# Stepwise edits to a minibinder for a dioxygenase ferredoxin

The target was the ferredoxin component of the naphthalene 1,2-dioxygenase/salicylate 5-hydroxylase systems from Alphaproteobacteria.

Target sequence: MSDETWQRVTDASAIQPDDPQKFTVGGEEIALYNIDGDIYATHNICTHAFASLADGFQENGEIECPLHEGRFDIKTGKMLCAPLVEDLQVYEVKVEDGAVFVKI

Starting binder sequence: SEREEKLRQIFSSFAEKLENRGYSLDELRKLRDEFVEAAKRNDPSKMKGIIEALYELFKSLGLEFKERSIRRMVAKKYRRFFGEDLEEVLNR

Predicted complex (target, then binder):
């Protein structure tokens, strides 16, 4: 909690547009997204039910949960429609020398 | 072949959902093998029926993904591996 650090996750080239992928990093399960060439990170588990968001469907900067079809804004984690009741955790991301780092 | 192995991986990606709940993988593996054979024979009707059977398998185990979601998850892996639109393949 108090001592967040940058964790190397994967090569940036591994995260293709509209094709989210999950990783376990620093004790957290996260999803990485490519939106127009920029990499973003959220918690991977949907806040409504235990479903993997990396298994869901990315479109127009939003991620749709594959179980209940709830959607989140990827950049902010903000819930966008029912049945969602909580915003999604987002993480700081940087790309250095072709590698994706996430602050956890 | 490489294509055949990737076709197997599409269905094998659902195994995690069953294993995490302690379910047998026998029926999933059967559907996987049938899907690979249908794809090799360029049989889109059979491929579609097997995707429907995957949905029915999950539903019978209480995993209430919608049929559309199951189909979209298969389509996502298909595009990742082959760069192809599964819906176009299924509607040939």
């Amino acid at each position: 909690m108090s001592d967040e650090t940058w964790q190397r996750v994967t090569d940036a080239s591994a995260i293709q547009p509209d094709d989210p992928q999950k990783f376990t990093v620093g004790g957290e399960e996260i999803a990485l997204y490519n939106i127009d060439g920029d990499i973003y990170a959220t918690h991977n588990i949907c806040t409504h039910a235990f479903a993997s968001l990396a298994d869901g469907f990315q479109e127009n900067g939003e991620i749709e949960c594959p179980l209940h079809e709830g959607r989140f804004d990827i950049k902010t984690g903000k819930m966008l429609c029912a049945p969602l009741v909580e915003d999604l955790q987002v993480y700081e991301v940087k790309v250095e020398d072709g590698a994706v780092f996430v602050k956890i | 072949s490489e294509r055949e192995e990737k076709l197997r991986q599409i269905f094998s990606s659902f195994a995690e959902k069953l294993e995490n709940r302690g379910y047998s993988l026998d029926e999933l593996r059967k559907l996987r093998d049938e899907f690979v054979e249908a794809a090799k024979r360029n049989d889109p009707s059979k491929m579609k029926g097997i995707i429907e059977a995957l949905y029915e398998l999950f539903k019978s185990l209480g995993l209430e993904f919608k049929e559309r979601s199951i189909r979209r998850m298969v389509a996502k892996k298909y595009r990742r591996f082959f760069g192809e639109d599964l819906e176009e393949v299924l509607n040939r």

All structures and outcomes here were computed, and none was confirmed by experiment.

## Step 1: lysine 17 to glycine, phenylalanine 65 to valine, lysine 66 to arginine

Computed against the starting binder, these edits were negative for binding. In helix 1, Lys17 had formed a salt bridge with target Asp55. In the loop before helix 4, Phe65 had rested on target Pro66 and Leu67, and Lys66 had paired with target Glu69. The variant could not be placed reliably, and no single edit could be blamed.

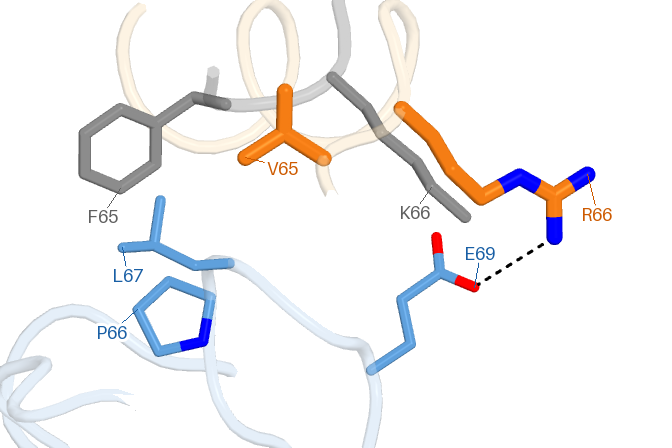
Lysine 66 to arginine and phenylalanine 65 to valine, with old side chains gray, new ones orange, and target Pro66, Leu67 and Glu69 blue. These views use one predicted model apiece and draw its polar contacts as dashes; the text counts only contacts that most of the models share.

## Step 2: glutamate 52 to arginine, serine 69 to threonine, isoleucine 70 to phenylalanine

Binding was expected to decrease relative to the running best, still the starting design. Binder Glu52 in helix 3 and Ile70 in helix 4 had made no lasting target contact, whereas Ser69 had hydrogen-bonded to the backbone of target Pro66. With no dependable model of the new complex, a disturbed hydrogen bond could not be distinguished from a disturbed fold.

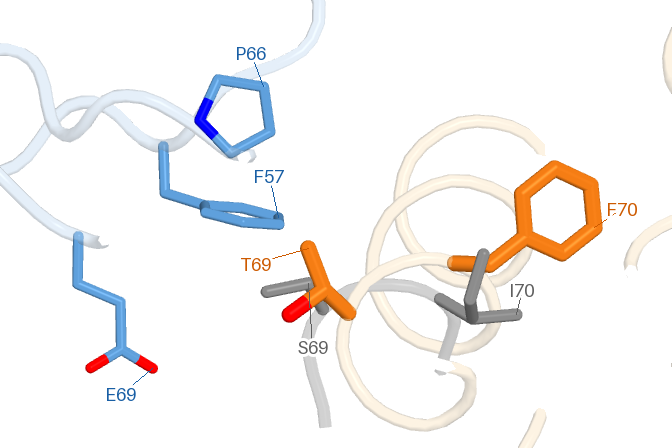
Serine 69 to threonine and isoleucine 70 to phenylalanine, with target Phe57, Pro66 and Glu69.

## Step 3: methionine 73 to tyrosine, lysine 76 to asparagine

With these helix 4 edits applied, predicted binding went down. Met73 had lain against target Phe57, and Lys76 had hydrogen-bonded to the backbone of target Ala54, Asp55 and Gly56. The variant's placement was uncertain. A lysine's charged tip suits a cluster of carbonyl oxygens, and asparagine may have fallen short of them, though the bulkier tyrosine could also have interfered.

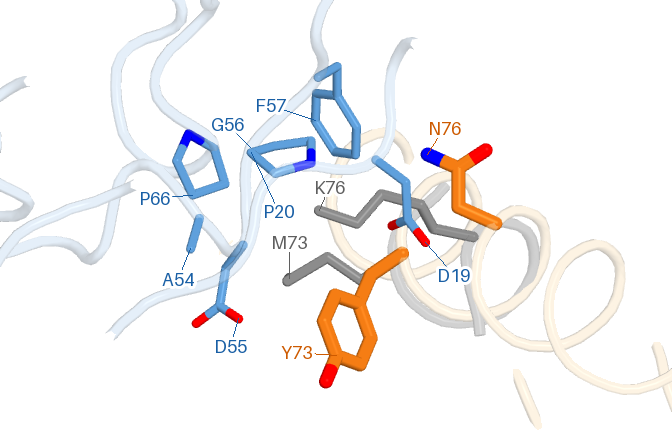
Lysine 76 to asparagine and methionine 73 to tyrosine, overlaid on the earlier pose near target Ala54 through Phe57.

## Step 4: phenylalanine 65 to tryptophan

This edit was modelled as reducing affinity. The phenyl ring had covered target Pro66 and Leu67, and with tryptophan no convincing complex emerged. Since the edit stood alone, it suggested that the larger indole fitted this small hydrophobic patch poorly.

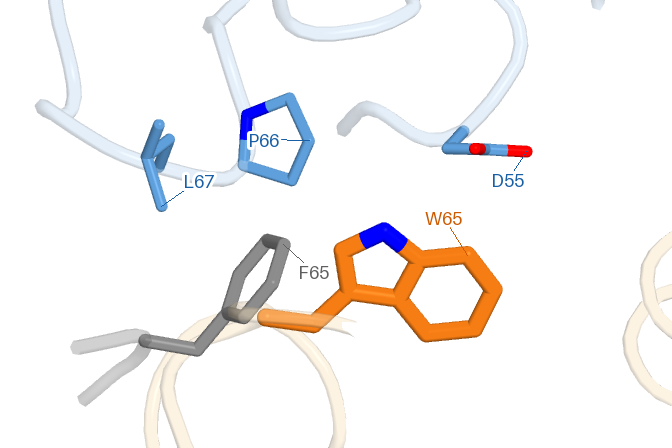
Phenylalanine 65 to tryptophan, with target Asp55, Pro66 and Leu67.

## Step 5: phenylalanine 65 to tryptophan, methionine 73 to serine, lysine 76 to asparagine

Predicted affinity for the target worsened. The edits replaced the side chains facing target Pro66, Leu67, Phe57 and the Ala54 to Gly56 backbone, leaving the binding mode unresolved. Tryptophan had already been unfavorable alone, so the cost of the shorter, polar residues in helix 4 remained unknown.

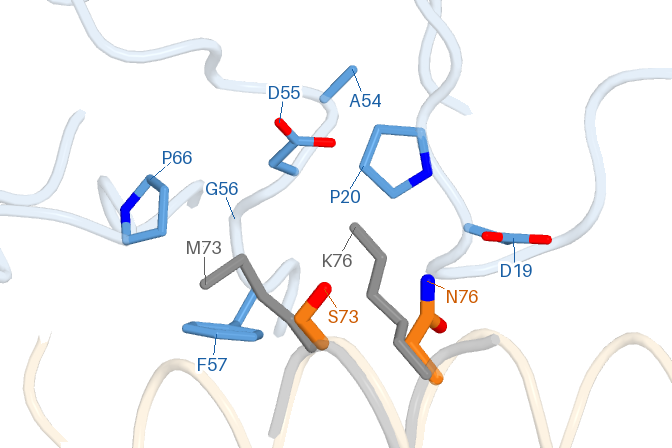
Lysine 76 to asparagine and methionine 73 to serine, superimposed on the earlier pose near target Ala54 through Phe57 and Pro66.

## Step 6: arginine 72 to methionine

When this edit was made, modelled binding fell. From helix 4, Arg72 had both leaned on target Phe57 and formed a salt bridge with target Glu64, each on a strand. The variant had no trustworthy placement. Methionine offers a long nonpolar chain but no charge, so loss of the ion pair was a plausible cause.

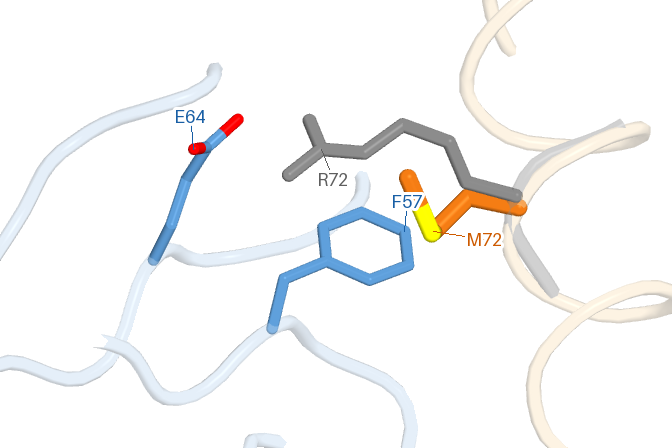
Arginine 72 to methionine, laid onto the earlier pose beside target Phe57 and Glu64.

## Step 7: lysine 17 to glutamate, glutamate 64 to phenylalanine, arginine 72 to lysine

Against the running best, the computed effect on binding was negative. The binder's own Glu64, in the loop, had only grazed target Leu67. Glutamate at 17 might have repelled target Asp55, and lysine at 72 kept the charge but lacked arginine's flat guanidinium group for meeting target Phe57 and Glu64. The predicted complex was too uncertain to check either idea.

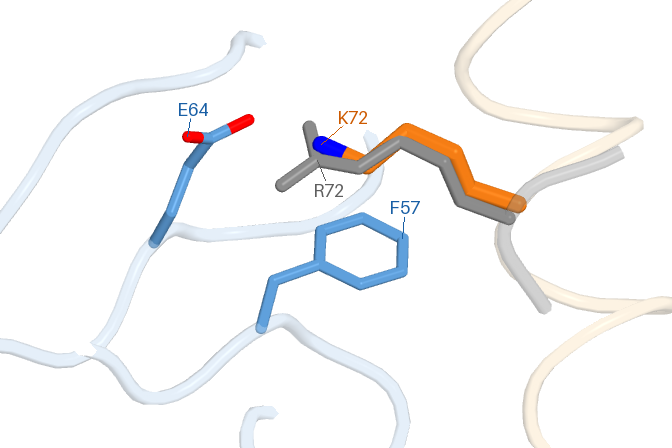
Arginine 72 to lysine, with target Phe57 and Glu64.

## Step 8: asparagine 20 to glutamate, phenylalanine 65 to tyrosine

Binding was expected to increase, and both edits entered the running best. Position 20 in helix 1 made no persistent target contact before or after, and Tyr65 sat on target Pro66 and Leu67 as phenylalanine had. Tyrosine kept the single ring and added a hydroxyl, but the contacts did not explain the gain.

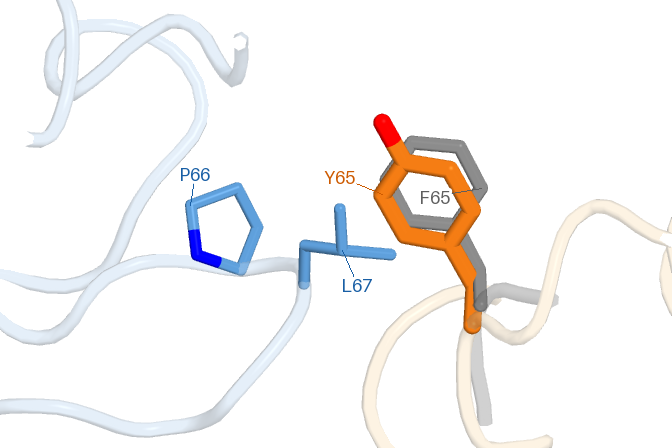
Phenylalanine 65 to tyrosine, with target Pro66 and Leu67.

## Step 9: serine 69 to isoleucine, arginine 72 to tyrosine, arginine 80 to histidine

With these edits applied, predicted binding dropped sharply. In the running best, Arg80 had paired with target Asp19 and hydrogen-bonded to the backbone of target Pro20. The edits stripped helix 4 of the hydroxyl that reached target Pro66 and the arginines facing target Glu64 and Asp19. No credible pose remained, perhaps because so much polar complementarity went at once.

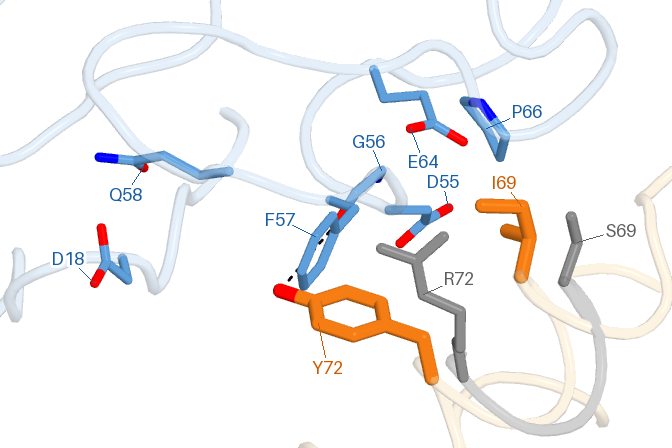
Arginine 72 to tyrosine and serine 69 to isoleucine, with target Phe57, Glu64 and Pro66.

## Step 10: tyrosine 65 to phenylalanine

This reversal was predicted to reduce affinity, so Tyr65 stayed. Both rings lay against target Pro66 and Leu67. Because binder Glu20 was retained, the comparison isolated a benefit from the tyrosine hydroxyl, although no hydrogen bond to the target accounted for it.

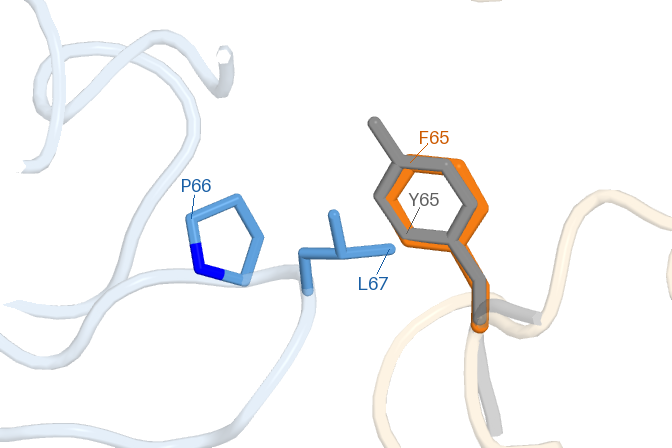
Tyrosine 65 to phenylalanine, with target Pro66 and Leu67.

## Step 11: glutamate 16 to lysine, tyrosine 65 to glutamate, arginine 72 to tyrosine

Computed affinity worsened greatly. Glu16 in helix 1 had formed a salt bridge with target Lys22, which a lysine would tend to repel. The other edits put a carboxylate where a ring had covered target Pro66 and Leu67, and removed the charge opposite target Glu64. Any of these could have left the binder without a settled position.

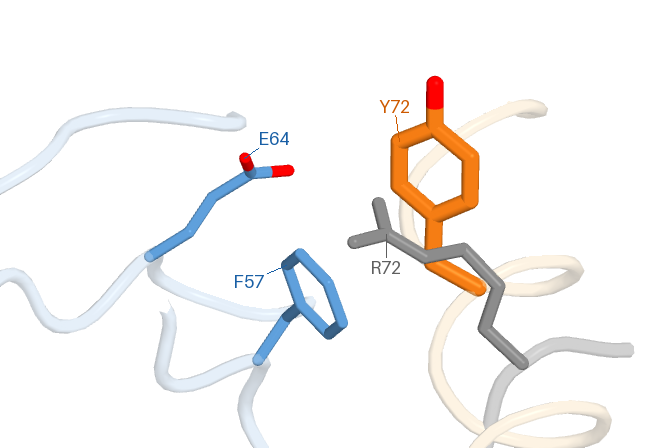
Arginine 72 to tyrosine, with target Phe57 and Glu64.

## Step 12: tyrosine 65 to valine, arginine 80 to lysine

When these edits were made, modelled binding fell steeply. The new contacts could not be assigned. Valine is hydrophobic but was probably too short to replace the ring over target Pro66 and Leu67. Lysine preserved the charge facing target Asp19, though its share of the loss was not isolated.

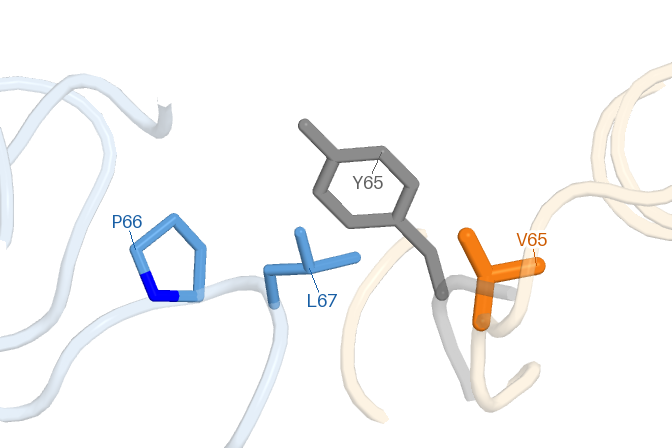
Tyrosine 65 to valine, overlaid on the earlier pose beside target Pro66 and Leu67.

## Step 13: lysine 66 to serine

Computed against the running best, this edit was positive for binding and was carried forward. Lys66 had lain along target Glu69 and formed a salt bridge with it, whereas serine only brushed it. Meanwhile, binder Glu64 gained a hydrogen bond to target His68. The smaller side chain may have let the loop settle more favorably, outweighing the lost ion pair.

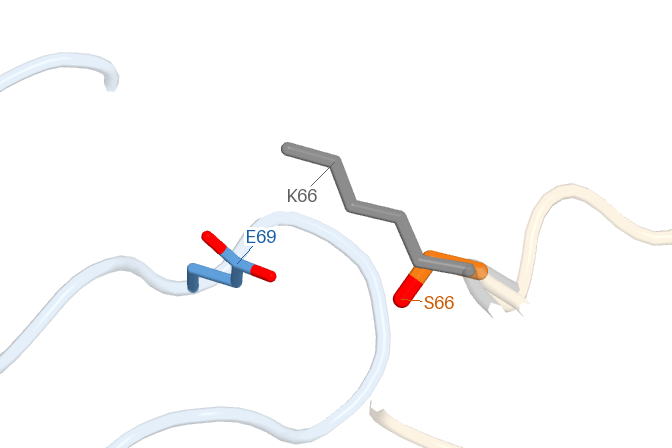
Lysine 66 to serine, with target Glu69.

## Step 14: lysine 17 to phenylalanine, tyrosine 65 to arginine

Binding was expected to fall far below the running best. Phenylalanine could not keep the salt bridge to target Asp55, and arginine offered target Pro66 and Leu67 a flexible, charged chain in place of a ring. That seemed a poor match for a nonpolar patch, but the complex was ill defined and the effects were inseparable.

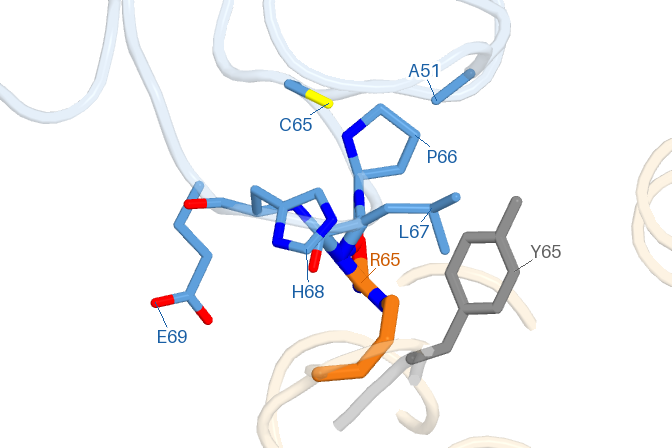
Tyrosine 65 to arginine, with target Ala51 and Cys65 through Glu69.

## Step 15: arginine 68 to proline, serine 69 to alanine, arginine 80 to lysine

With these edits applied, predicted binding went down by a wide margin. Proline lost Arg68's salt bridge to target Glu69 and may have distorted helix 4. Ala69 gave up the hydrogen bond to target Pro66, only skimming it and Phe57, and binder Glu64 lost its bond to target His68. Lys80 still paired with target Asp19, and binder Ser13 gained a hydrogen bond to target Asp55, so the damage probably arose around binder positions 68 and 69.

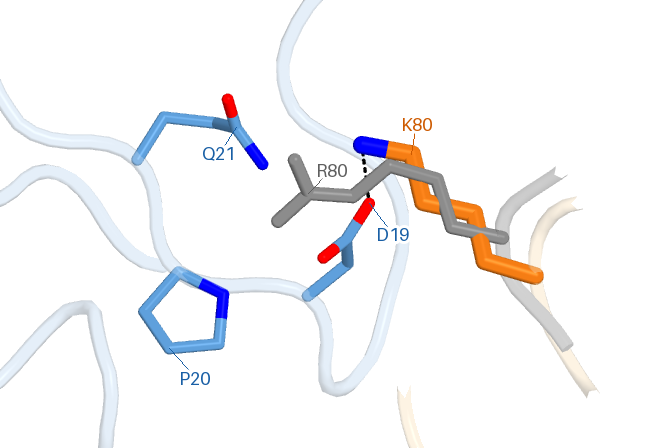
Arginine 80 to lysine, with target Asp19, Pro20 and Gln21.

## Step 16: glutamate 16 to aspartate, tyrosine 65 to alanine, lysine 76 to glutamate

This variant was modelled as strongly reducing affinity, and it found no reliable orientation. Aspartate shortened the reach toward target Lys22, and alanine removed the ring over target Pro66 and Leu67. Glutamate brought negative charge where lysine had bonded to the target's Ala54 to Gly56 backbone. Each was a plausible contributor.

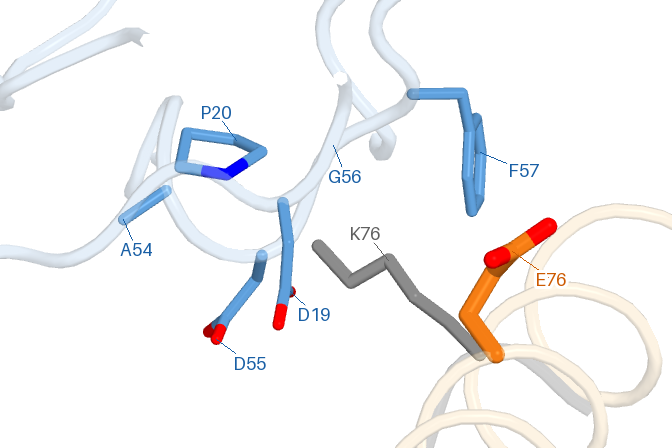
Lysine 76 to glutamate, superimposed on the earlier pose near target Ala54, Asp55 and Gly56.

## Step 17: lysine 17 to isoleucine, serine 45 to glutamate, serine 69 to asparagine

Predicted affinity improved greatly, and all three edits were kept. Asn69 retained the hydrogen bond to the backbone of target Pro66, added one to target Glu69, and nestled against that residue and target Phe57. Its amide reaches further than a serine hydroxyl and can engage more partners.

Ile17 gave up the salt bridge and scarcely met target Asp55. Elsewhere, binder Ser13 gained a hydrogen bond to that aspartate, binder Arg21 settled against target Phe50, and binder Glu64 against target His68. Position 45 in helix 3 had no consistent target contact either way. Asn69 offered the most direct explanation, but no variant separated the three edits.

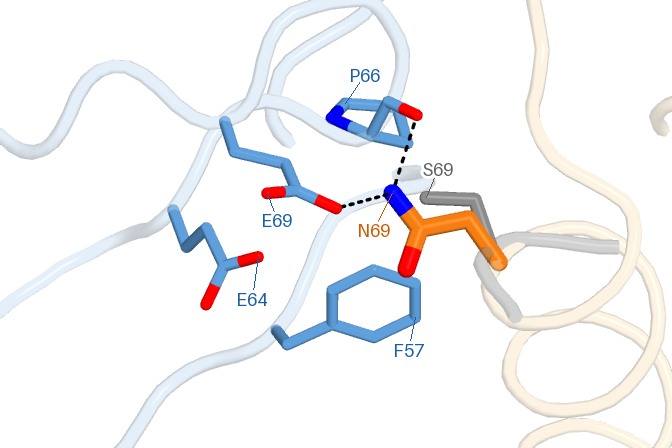
Serine 69 to asparagine, with target Phe57, Glu64, Pro66 and Glu69.

## The resulting design

The step 17 variant ranked best overall, with predicted binding far above the start. It differed from the starting binder by Ile17, Glu20, Glu45, Tyr65, Ser66 and Asn69.

Final binder sequence: SEREEKLRQIFSSFAEILEERGYSLDELRKLRDEFVEAAKRNDPEKMKGIIEALYELFKSLGLEYSERNIRRMVAKKYRRFFGEDLEEVLNR

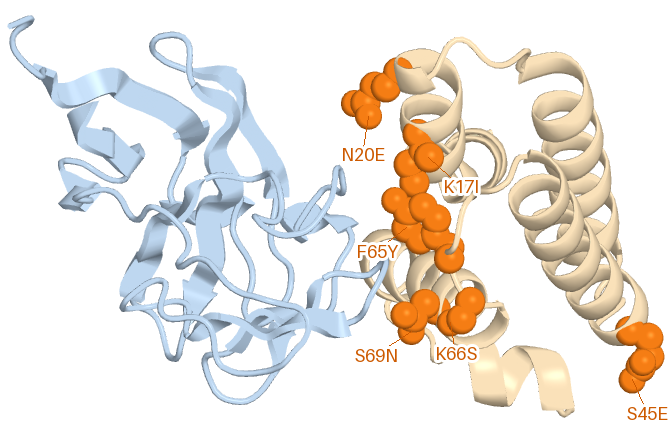
The whole final complex, with the target pale blue, the binder pale orange and side chains that differ from the start as orange spheres.

## What this target wants from a binder

The predictions favored a single aromatic ring at binder position 65, over target Pro66 and Leu67. Single edits put tyrosine above phenylalanine and phenylalanine above tryptophan. In the same loop, serine was preferred to lysine at 66, with binder Glu64 engaging target His68.

Along helix 4, the favored design surrounded target Phe57 with Asn69, Arg72, Met73 and Lys76. It supplied an amide at 69 for target Pro66 and Glu69, a positive charge at 72 for target Glu64, a flexible nonpolar chain at 73, and a long hydrogen-bond donor at 76 for the target's Ala54 to Gly56 backbone. Arg80 added a positive charge for target Asp19. Of these positions, only 72 was tested alone.

On helix 1, the best model placed Ser13 at target Asp55, Glu16 at target Lys22, and Glu20 and Arg21 against target Phe50. The salt bridges from binder positions 17 and 66 appeared dispensable.

The predictions argued most directly against tryptophan at 65 and methionine at 72. On the weaker evidence of combined edits, they also disfavored small or charged residues at 65, proline at 68, nonpolar or beta-branched residues at 69, and replacing Lys76 with asparagine or glutamate.